# Designing a minibinder for the chaperone NapD

The target was the bacterial chaperone NapD.

Target sequence: MENSTITNLCSCIVHTRPENGPEVEKRLNSIPGVEVHGGVDEGKLIVTVEDSEEGSAGDTMMNFNSLEGVVSATLIYHYGGDDLNEEVIREFN

Starting binder sequence: MSRLSRIKQELVSAMREILDFFKEQGLSRESARRFFYIIARFAEEQGLDPEEMQEIIEEIIEEFQ

Modelled complex:
């Protein structure tokens, strides 16, 4: 595992039933390193995940499928500093 | 190639792939624009010029059909 001084960023779309969007938004925003940026009313939440004291961005995002109200999570973009990002658009189901 | 040039090239390539995905999923042009500006903020932390990122994003967004 490389020792990087740059925080990993994962950007994903979290799919919910539209009626569950607001509750899932609150749940996601309560997780360290996670921020919801929109799409709540459509059930297609635009989410960013950064490394935190509780875990890496990747580990945090992998747990999204176990959250109540989440149908699926699709990784859209991973930025890890100077490294080539090789994971664009990947579903976690 | 410089570090910043490599990051820019990789980001532009990723944005084009993401755009195709958004079209396939039926997501709006505005959702794609919003998403790209979110990603760009992190690239700007690496030293990329915000005005250049804006020009790139808007050019890519024009390709959204």
């Amino acid at each position: 595992m490389e020792n990087s001084t740059i925080t990993n960023l994962c950007s994903c779309i979290v799919h919910t039933r539209p009626e569950n969007g607001p509750e899932v938004e609150k749940r996601l925003n309560s997780i360290p390193g996670v921020e919801v940026h929109g799409g709540v009313d459509e059930g297609k939440l635009i989410v960013t995940v950064e490394d935190s004291e509780e875990g890496s961005a990747g580990d945090t995002m992998m747990n999204f499928n176990s959250l109540e109200g989440v149908v699926s999570a699709t990784l859209i973009y991973h930025y890890g500093g100077d490294d080539l990002n090789e994971e664009v658009i990947r579903e976690f189901n | 190639m410089s570090r910043l040039s490599r990051i820019k090239q990789e980001l532009v390539s990723a944005m084009r792939e993401i755009l195709d995905f958004f079209k396939e999923q039926g997501l709006s042009r505005e959702s794609a624009r919003r998403f790209f500006y979110i990603i760009a903020r992190f690239a700007e932390e690496q030293g990329l010029d915000p005005e250049e990122m804006q020009e790139i994003i808007e050019e890519i967004i024009e390709e959204f059909q």

All structures and binding effects here, however plausible, were predicted by computation and not measured.

## 1. I7M and S31L

The first mutant combined I7M in the binder's helix 1 with S31L in helix 2, and it outperformed the starting design in silico, becoming the incumbent. I7 had only grazed target Y79, whereas M7 rested on target L84. S31 had hardly reached target I46, but L31 lay against both I46 and target G38. Glycine has no side chain, so it leaves room that a leucine can fill with nonpolar surface. This mutant alone could not show which mutation mattered.

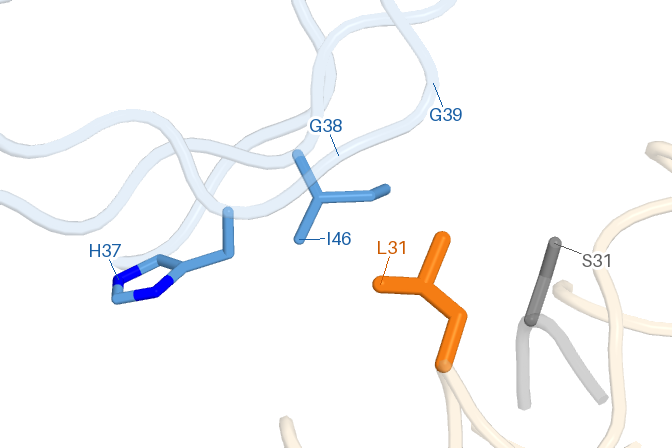
S31L beside target H37, G38, G39 and I46, with the old side chain gray, the new one orange and target residues blue. Here and below, any dashes link polar atoms that lie close in one sampled model; the discussion ignores those that don't recur across predictions.

## 2. E10H and A14G

Making E10H and A14G together in helix 1 was predicted to weaken binding, so the incumbent stayed. E10 had sat near the like charge of target E86, and H10 replaced that repulsion with a hydrogen bond and close packing. However, A14 had leaned on target Y77, while G14 merely brushed target V88, and binder F42 lost contact with target E50. These losses, along with glycine's tendency to loosen helices, may have outweighed the new bond.

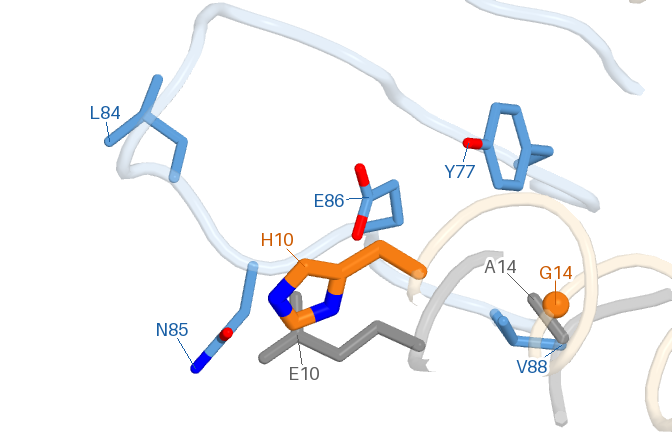
E10H and A14G with target Y77, L84, N85, E86 and V88.

## 3. S13R

S13R, in helix 1, left predicted binding essentially unchanged and was not kept. Neither the serine nor the arginine made lasting contact with NapD. The added length and positive charge apparently found no partner.

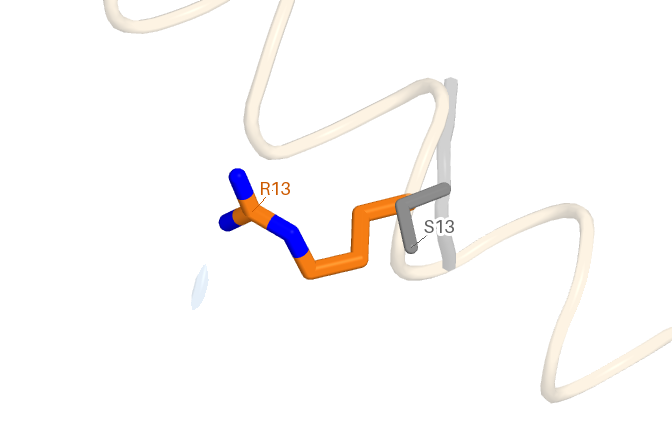
S13R, with no target residue near enough to be drawn.

## 4. R34Y

The helix 2 mutant R34Y underperformed the incumbent in silico and was discarded. R34 had formed a hydrogen bond to the backbone of target H37, a task that suits arginine's long, flexible, donor-rich side chain. The tyrosine could not be placed reliably, so loss of that bond was only a possible explanation.

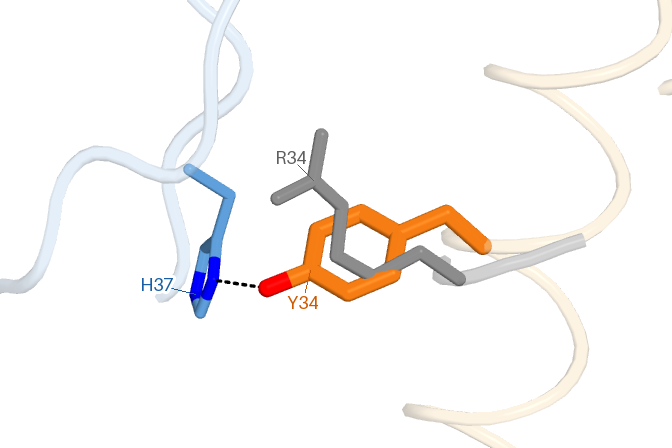
R34Y next to target H37.

## 5. M7I

M7I restored the original residue in helix 1 and made no appreciable difference to predicted binding, so M7 remained. Both side chains lay against target L84, which seemed to accept either nonpolar shape. Because this mutant differed from the starting design only by S31L, it pointed to that leucine as the source of the gain in mutant 1.

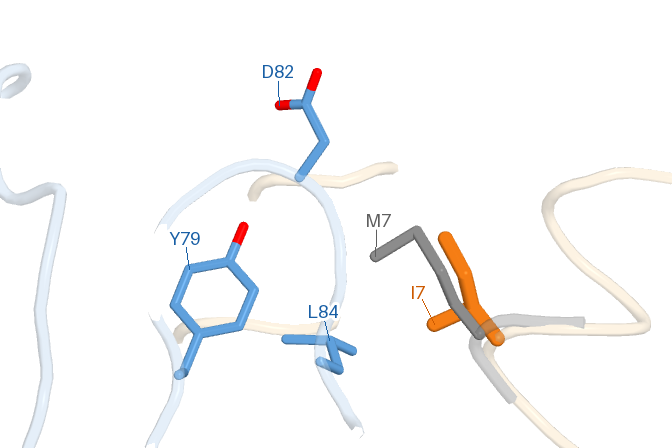
M7I with target Y79, D82 and L84.

## 6. F21I, I38A, E45R and Q46N

F21I in helix 1 came with I38A, E45R and Q46N in helix 2. The set was predicted to strengthen binding, and all four mutations were carried forward.

E45 had lacked a stable partner, but R45 formed a salt bridge with target E50. The other side chains shrank. F21 had pressed on target I13 and I89, whereas I21 just reached target I76. A38 kept the contact with target H37, and N46 traded packing against target Y79 for glancing contact with target T5 and T7.

Elsewhere, binder R41 gained a salt bridge to target E35, binder F35 exchanged target I76 for T48, and binder I39 left target Y77. Pairing arginines with the target's glutamates was a plausible source of the gain, but no mutation was tested alone.

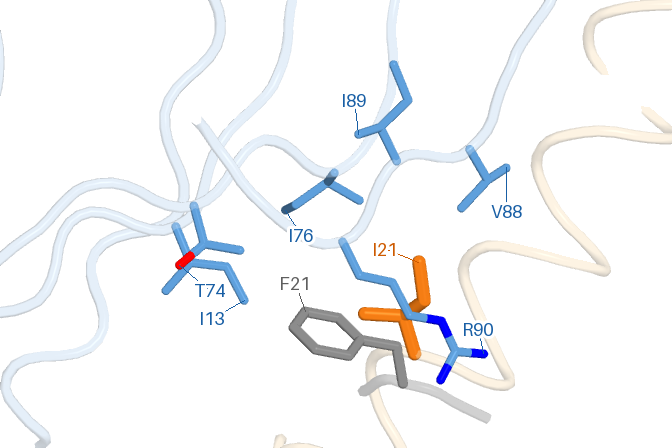
F21I with target I13, T74, I76, V88, I89 and R90.

## 7. F35L

With F35L in helix 2, the binder outperformed the incumbent in silico and replaced it. F35 had covered target S11, I46 and T48, and the leucine kept S11 and I46. Its neighbours made new contacts: binder I21 with target I76, binder R34 with target H37, and binder I39 with target L9. Binder L11, however, lost target Y77. The smaller nonpolar side chain may have let both helices settle more snugly against the target's strands.

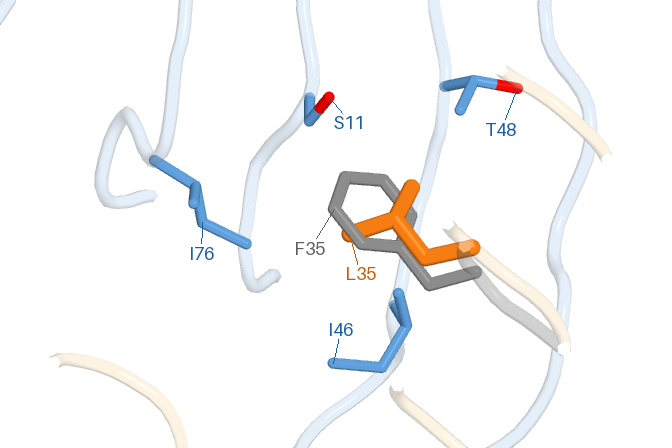
F35L among target S11, I46, T48 and I76.

## 8. E10I, R34Q, R45N and N46L

A mutant carrying E10I in helix 1 and R34Q, R45N and N46L in helix 2 underperformed in silico and was dropped. E10 had by now come to rest on target Y79, but I10 found no regular partner, and binder M7 also lost Y79. Q34 only skimmed target H37, without the arginine's hydrogen bond to its backbone. N45 gave up the salt bridge to target E50, and position 46 swapped faint contact with target T5 and T7 for faint contact with I6. Removing the arginines' polar interactions probably hurt, though the effects could not be separated.

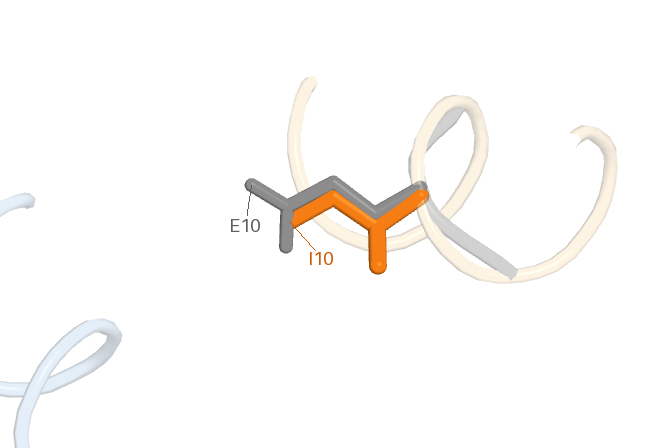
E10I, with the old binder laid onto the new pose and no target residue near enough to be drawn.

## 9. E10H and A14G

The helix 1 pair E10H and A14G was tried again on the current incumbent. This time it was predicted to strengthen binding and was kept. Where E10 had simply lain against target Y79, H10 nestled against target Y77 and Y79 and hydrogen-bonded to Y77, including through the backbone. G14 retained little of alanine's contact with Y77, but binder L11 regained that ring.

In mutant 2, the same histidine had engaged target E86. The intervening mutations had perhaps shifted helix 1 so that it could reach the tyrosines. The value of a mutation can depend on the sequence around it.

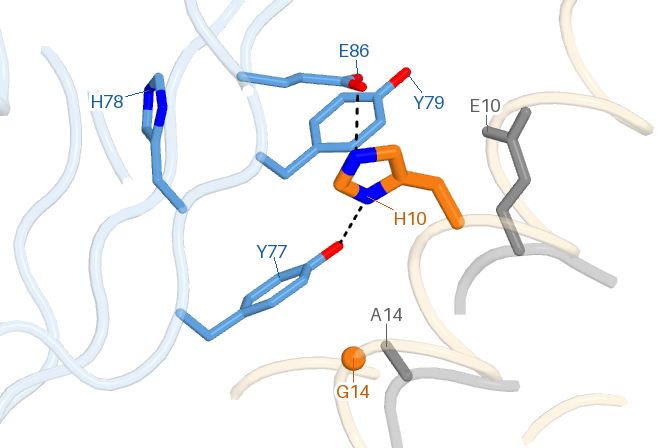
E10H and A14G with target Y77, H78, Y79 and E86.

## 10. M7W and I39L

M7W in helix 1 and I39L in helix 2 were together predicted to weaken binding severely, and neither was retained. M7 had lain on target Y79, whereas W7 lay on target I6. L39 kept isoleucine's contact with target L9 and added Y79, while binder L11 lost target Y77. Either the bulky indole or the altered branching at position 39 could have disturbed packing around the tyrosines.

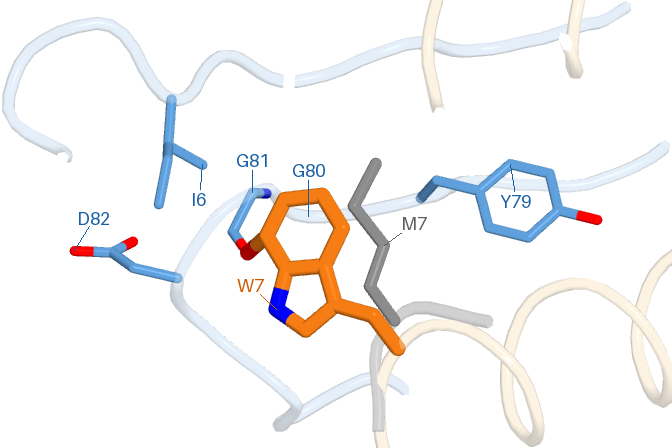
M7W with target I6, Y79, G80, G81 and D82.

## 11. M7L and R45N

Pairing M7L in helix 1 with R45N in helix 2 gave a mutant that greatly underperformed in silico, so the incumbent stood. L7 preserved methionine's contact with target Y79, but the short, neutral N45 lost the salt bridge to target E50. Packing also lapsed between binder I18 and target I76, and between binder R34 and target H37. The missing charge pair was the likelier cause, consistent with mutant 8, although R45N was never tested alone.

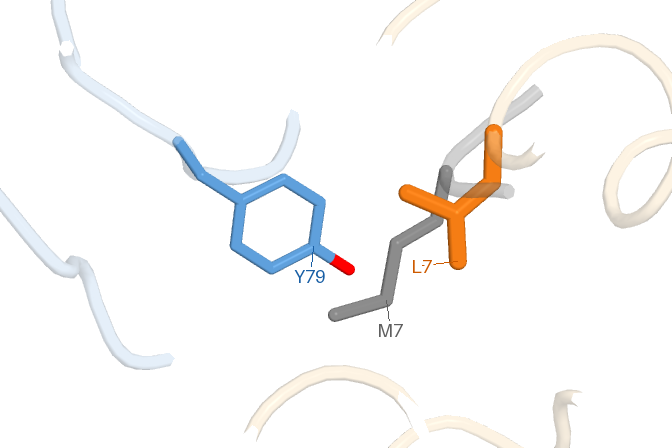
M7L beside target Y79.

## 12. I18W

I18W, in helix 1, was predicted to weaken binding and was set aside. I18 had fitted against target I76 and Y77. The tryptophan left Y77, spread over target S11, C12, I13, I46 and I76, and hydrogen-bonded to S11. Binder Q25 and L27 gained target I13 and I46, respectively, but binder L35 lost target S11 and binder R34 lost its packing against target H37. The large ring may have won its contacts by crowding out helix 2.

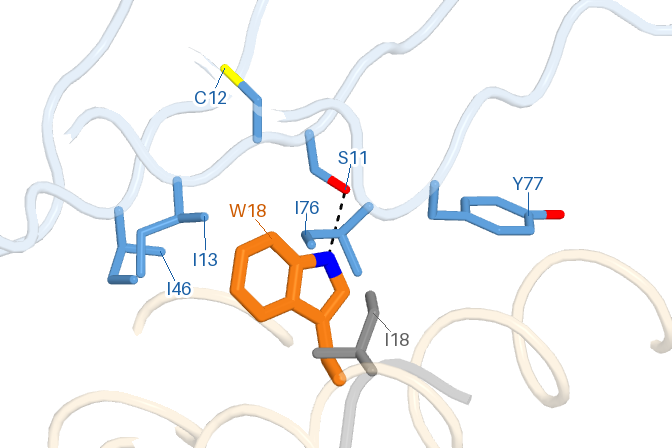
I18W among target S11, C12, I13, I46, I76 and Y77.

## 13. A38L

The helix 2 mutant A38L underperformed in silico by a wide margin and was rejected. Alanine and leucine both touched target H37, so the local contacts did not explain the drop. Farther away, binder H10 lost its backbone hydrogen bond to target Y77, while binder I39 reached Y77 and binder R3 formed a salt bridge with target D82. Extra bulk over H37 may have tilted the binder away from its favored seating.

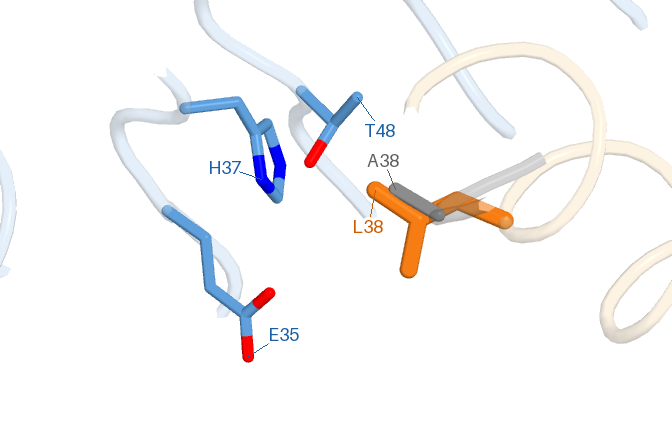
A38L with target E35, H37 and T48.

## 14. I18A

Shortening a helix 1 side chain with I18A was predicted to weaken binding, so I18 stayed. The isoleucine had covered target I76 and Y77, whereas alanine scarcely reached I76. New contacts from binder R3 to target D82 and from binder L27 to target I13 evidently did not compensate. Taken with I18W, this suggested a site suited to a medium-sized nonpolar side chain.

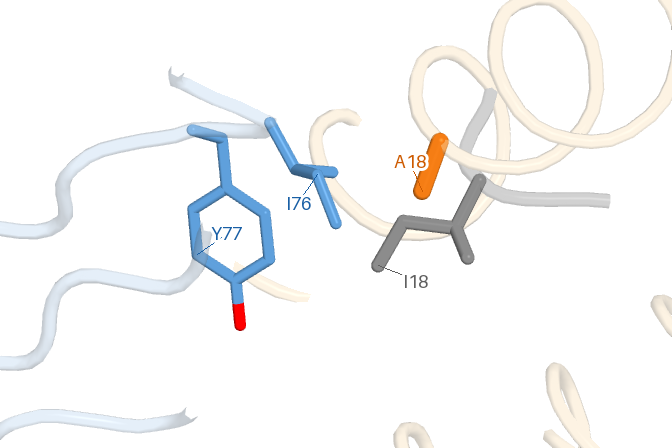
I18A beside target I76 and Y77.

## 15. M1P and Q25E

M1P at the binder's N terminus and Q25E in helix 1 performed about as well as the incumbent in silico and were not adopted. Position 1 had no persistent target contact in either form. E25 kept glutamine's backbone hydrogen bond to target K44, added a salt bridge to that lysine and touched target I13. The extra contacts brought no evident gain, perhaps because pairing the charges only repaid the cost of stripping away their water.

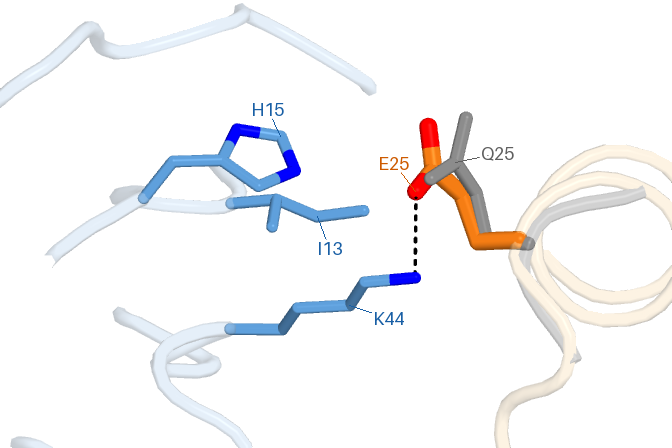
Q25E with target I13, H15 and K44.

## 16. N46T

N46T, in helix 2, underperformed the incumbent in silico and was not carried forward. N46 had only brushed target T7, while T46 lay against target Y79 and hydrogen-bonded to it. Binder A43 also reached Y79, and binder I39 reached target Y77. In exchange, binder H10 lost its backbone hydrogen bond to Y77 and its contact with Y79, and binder R34 no longer lay against target H37. Helix 2 seemed to gain the tyrosines at the expense of more useful contacts from helix 1.

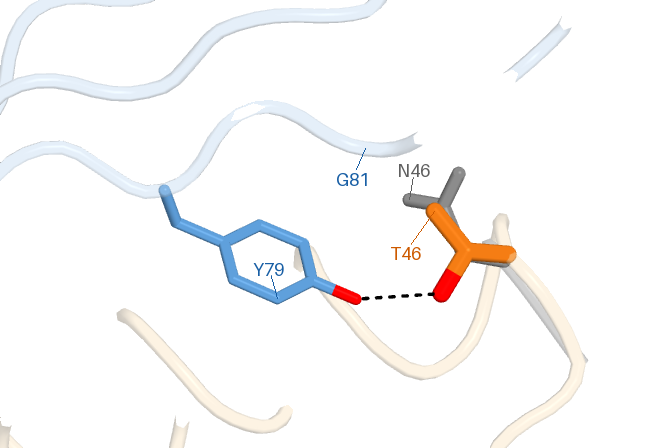
N46T near target Y79 and G81, with the old binder laid onto the new pose.

## 17. M7I, L31S, A38I and N46Q

M7I in helix 1 and L31S, A38I and N46Q in helix 2 all restored starting residues. Together they were predicted to weaken binding sharply, and the incumbent was retained. I7 still touched target Y79, I38 still touched target H37, and Q46 grazed target I6 and Y79 instead of T7. S31, however, surrendered leucine's packing over target G38 and I46.

Binder H10 lost its backbone hydrogen bond to target Y77, although binder I39 gained Y77 and binder L27 gained target I13 and I46. Earlier mutants suggested the lost leucine and the added bulk at position 38 as causes, but their shares were unknown.

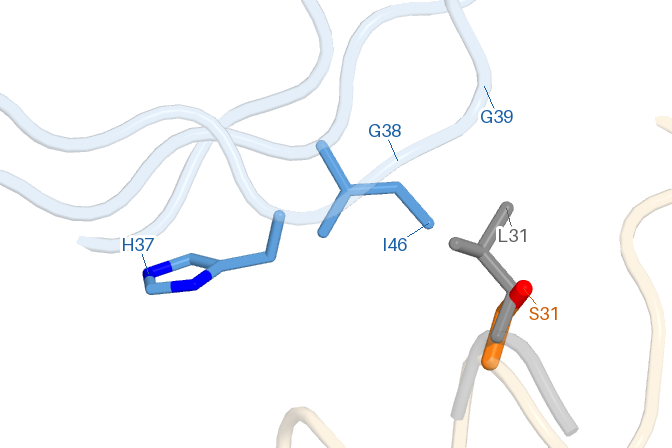
L31S beside target H37, G38, G39 and I46.

## 18. L11F and Q25V

With L11F and Q25V in helix 1, the mutant heavily underperformed in silico and was discarded. L11 had spanned target Y77 and Y79, but F11 held only Y79. V25 kept the backbone hydrogen bond to target K44, while binder R34 lost its packing against target H37. The rigid phenyl ring may have fitted the tyrosines poorly, or the β-branched valine may have destabilized the helix.

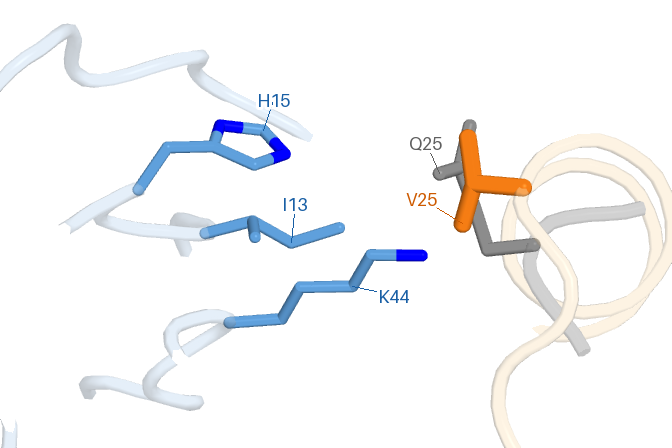
Q25V with target I13, H15 and K44.

## The final design

Mutant 9 was the best overall and far outperformed the starting design in silico, with a confidently predicted interface. It carried I7M, E10H, A14G, F21I, S31L, F35L, I38A, E45R and Q46N.

Final binder sequence: MSRLSRMKQHLVSGMREILDIFKEQGLSRELARRLFYAIARFAERNGLDPEEMQEIIEEIIEEFQ

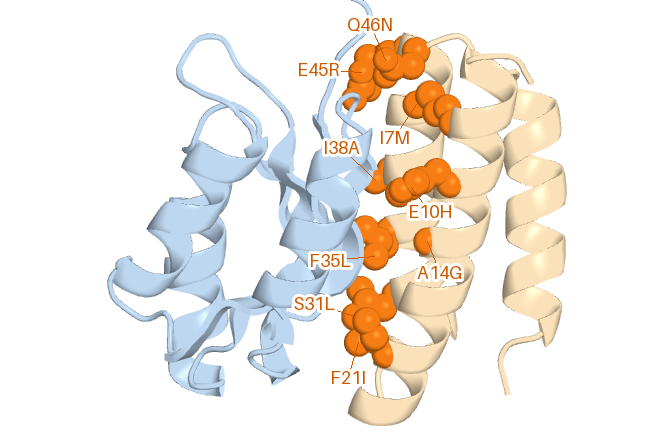
The final complex, with NapD pale blue, the binder pale orange and side chains that differ from the start shown as orange spheres.

## What NapD wanted from a binder

The predictions favored medium-sized nonpolar side chains across the target's strands. The best supported were binder L31 over target G38 and I46, binder L35 over target S11 and I46, and binder I18 over target I76 and Y77. Binder I21, F22, I39 and F42 extended this surface. At target Y77 and Y79, the models favored binder L11 and a hydrogen-bonding H10, although H10 was tested only with G14 and the pair helped only in the later background.

Among polar contacts, the predictions favored arginine at binder position 34, reaching the backbone of target H37, and probably at position 45, pairing with target E50. Binder Q25 held target K44 through a backbone hydrogen bond, and adding a charge there offered no clear benefit.

The models favored keeping binder position 38 small and position 46 lightly engaged. They disfavored very large or very small residues at position 18, mutants lacking either arginine, and new contacts that came at the cost of helix 1's hold on target Y77.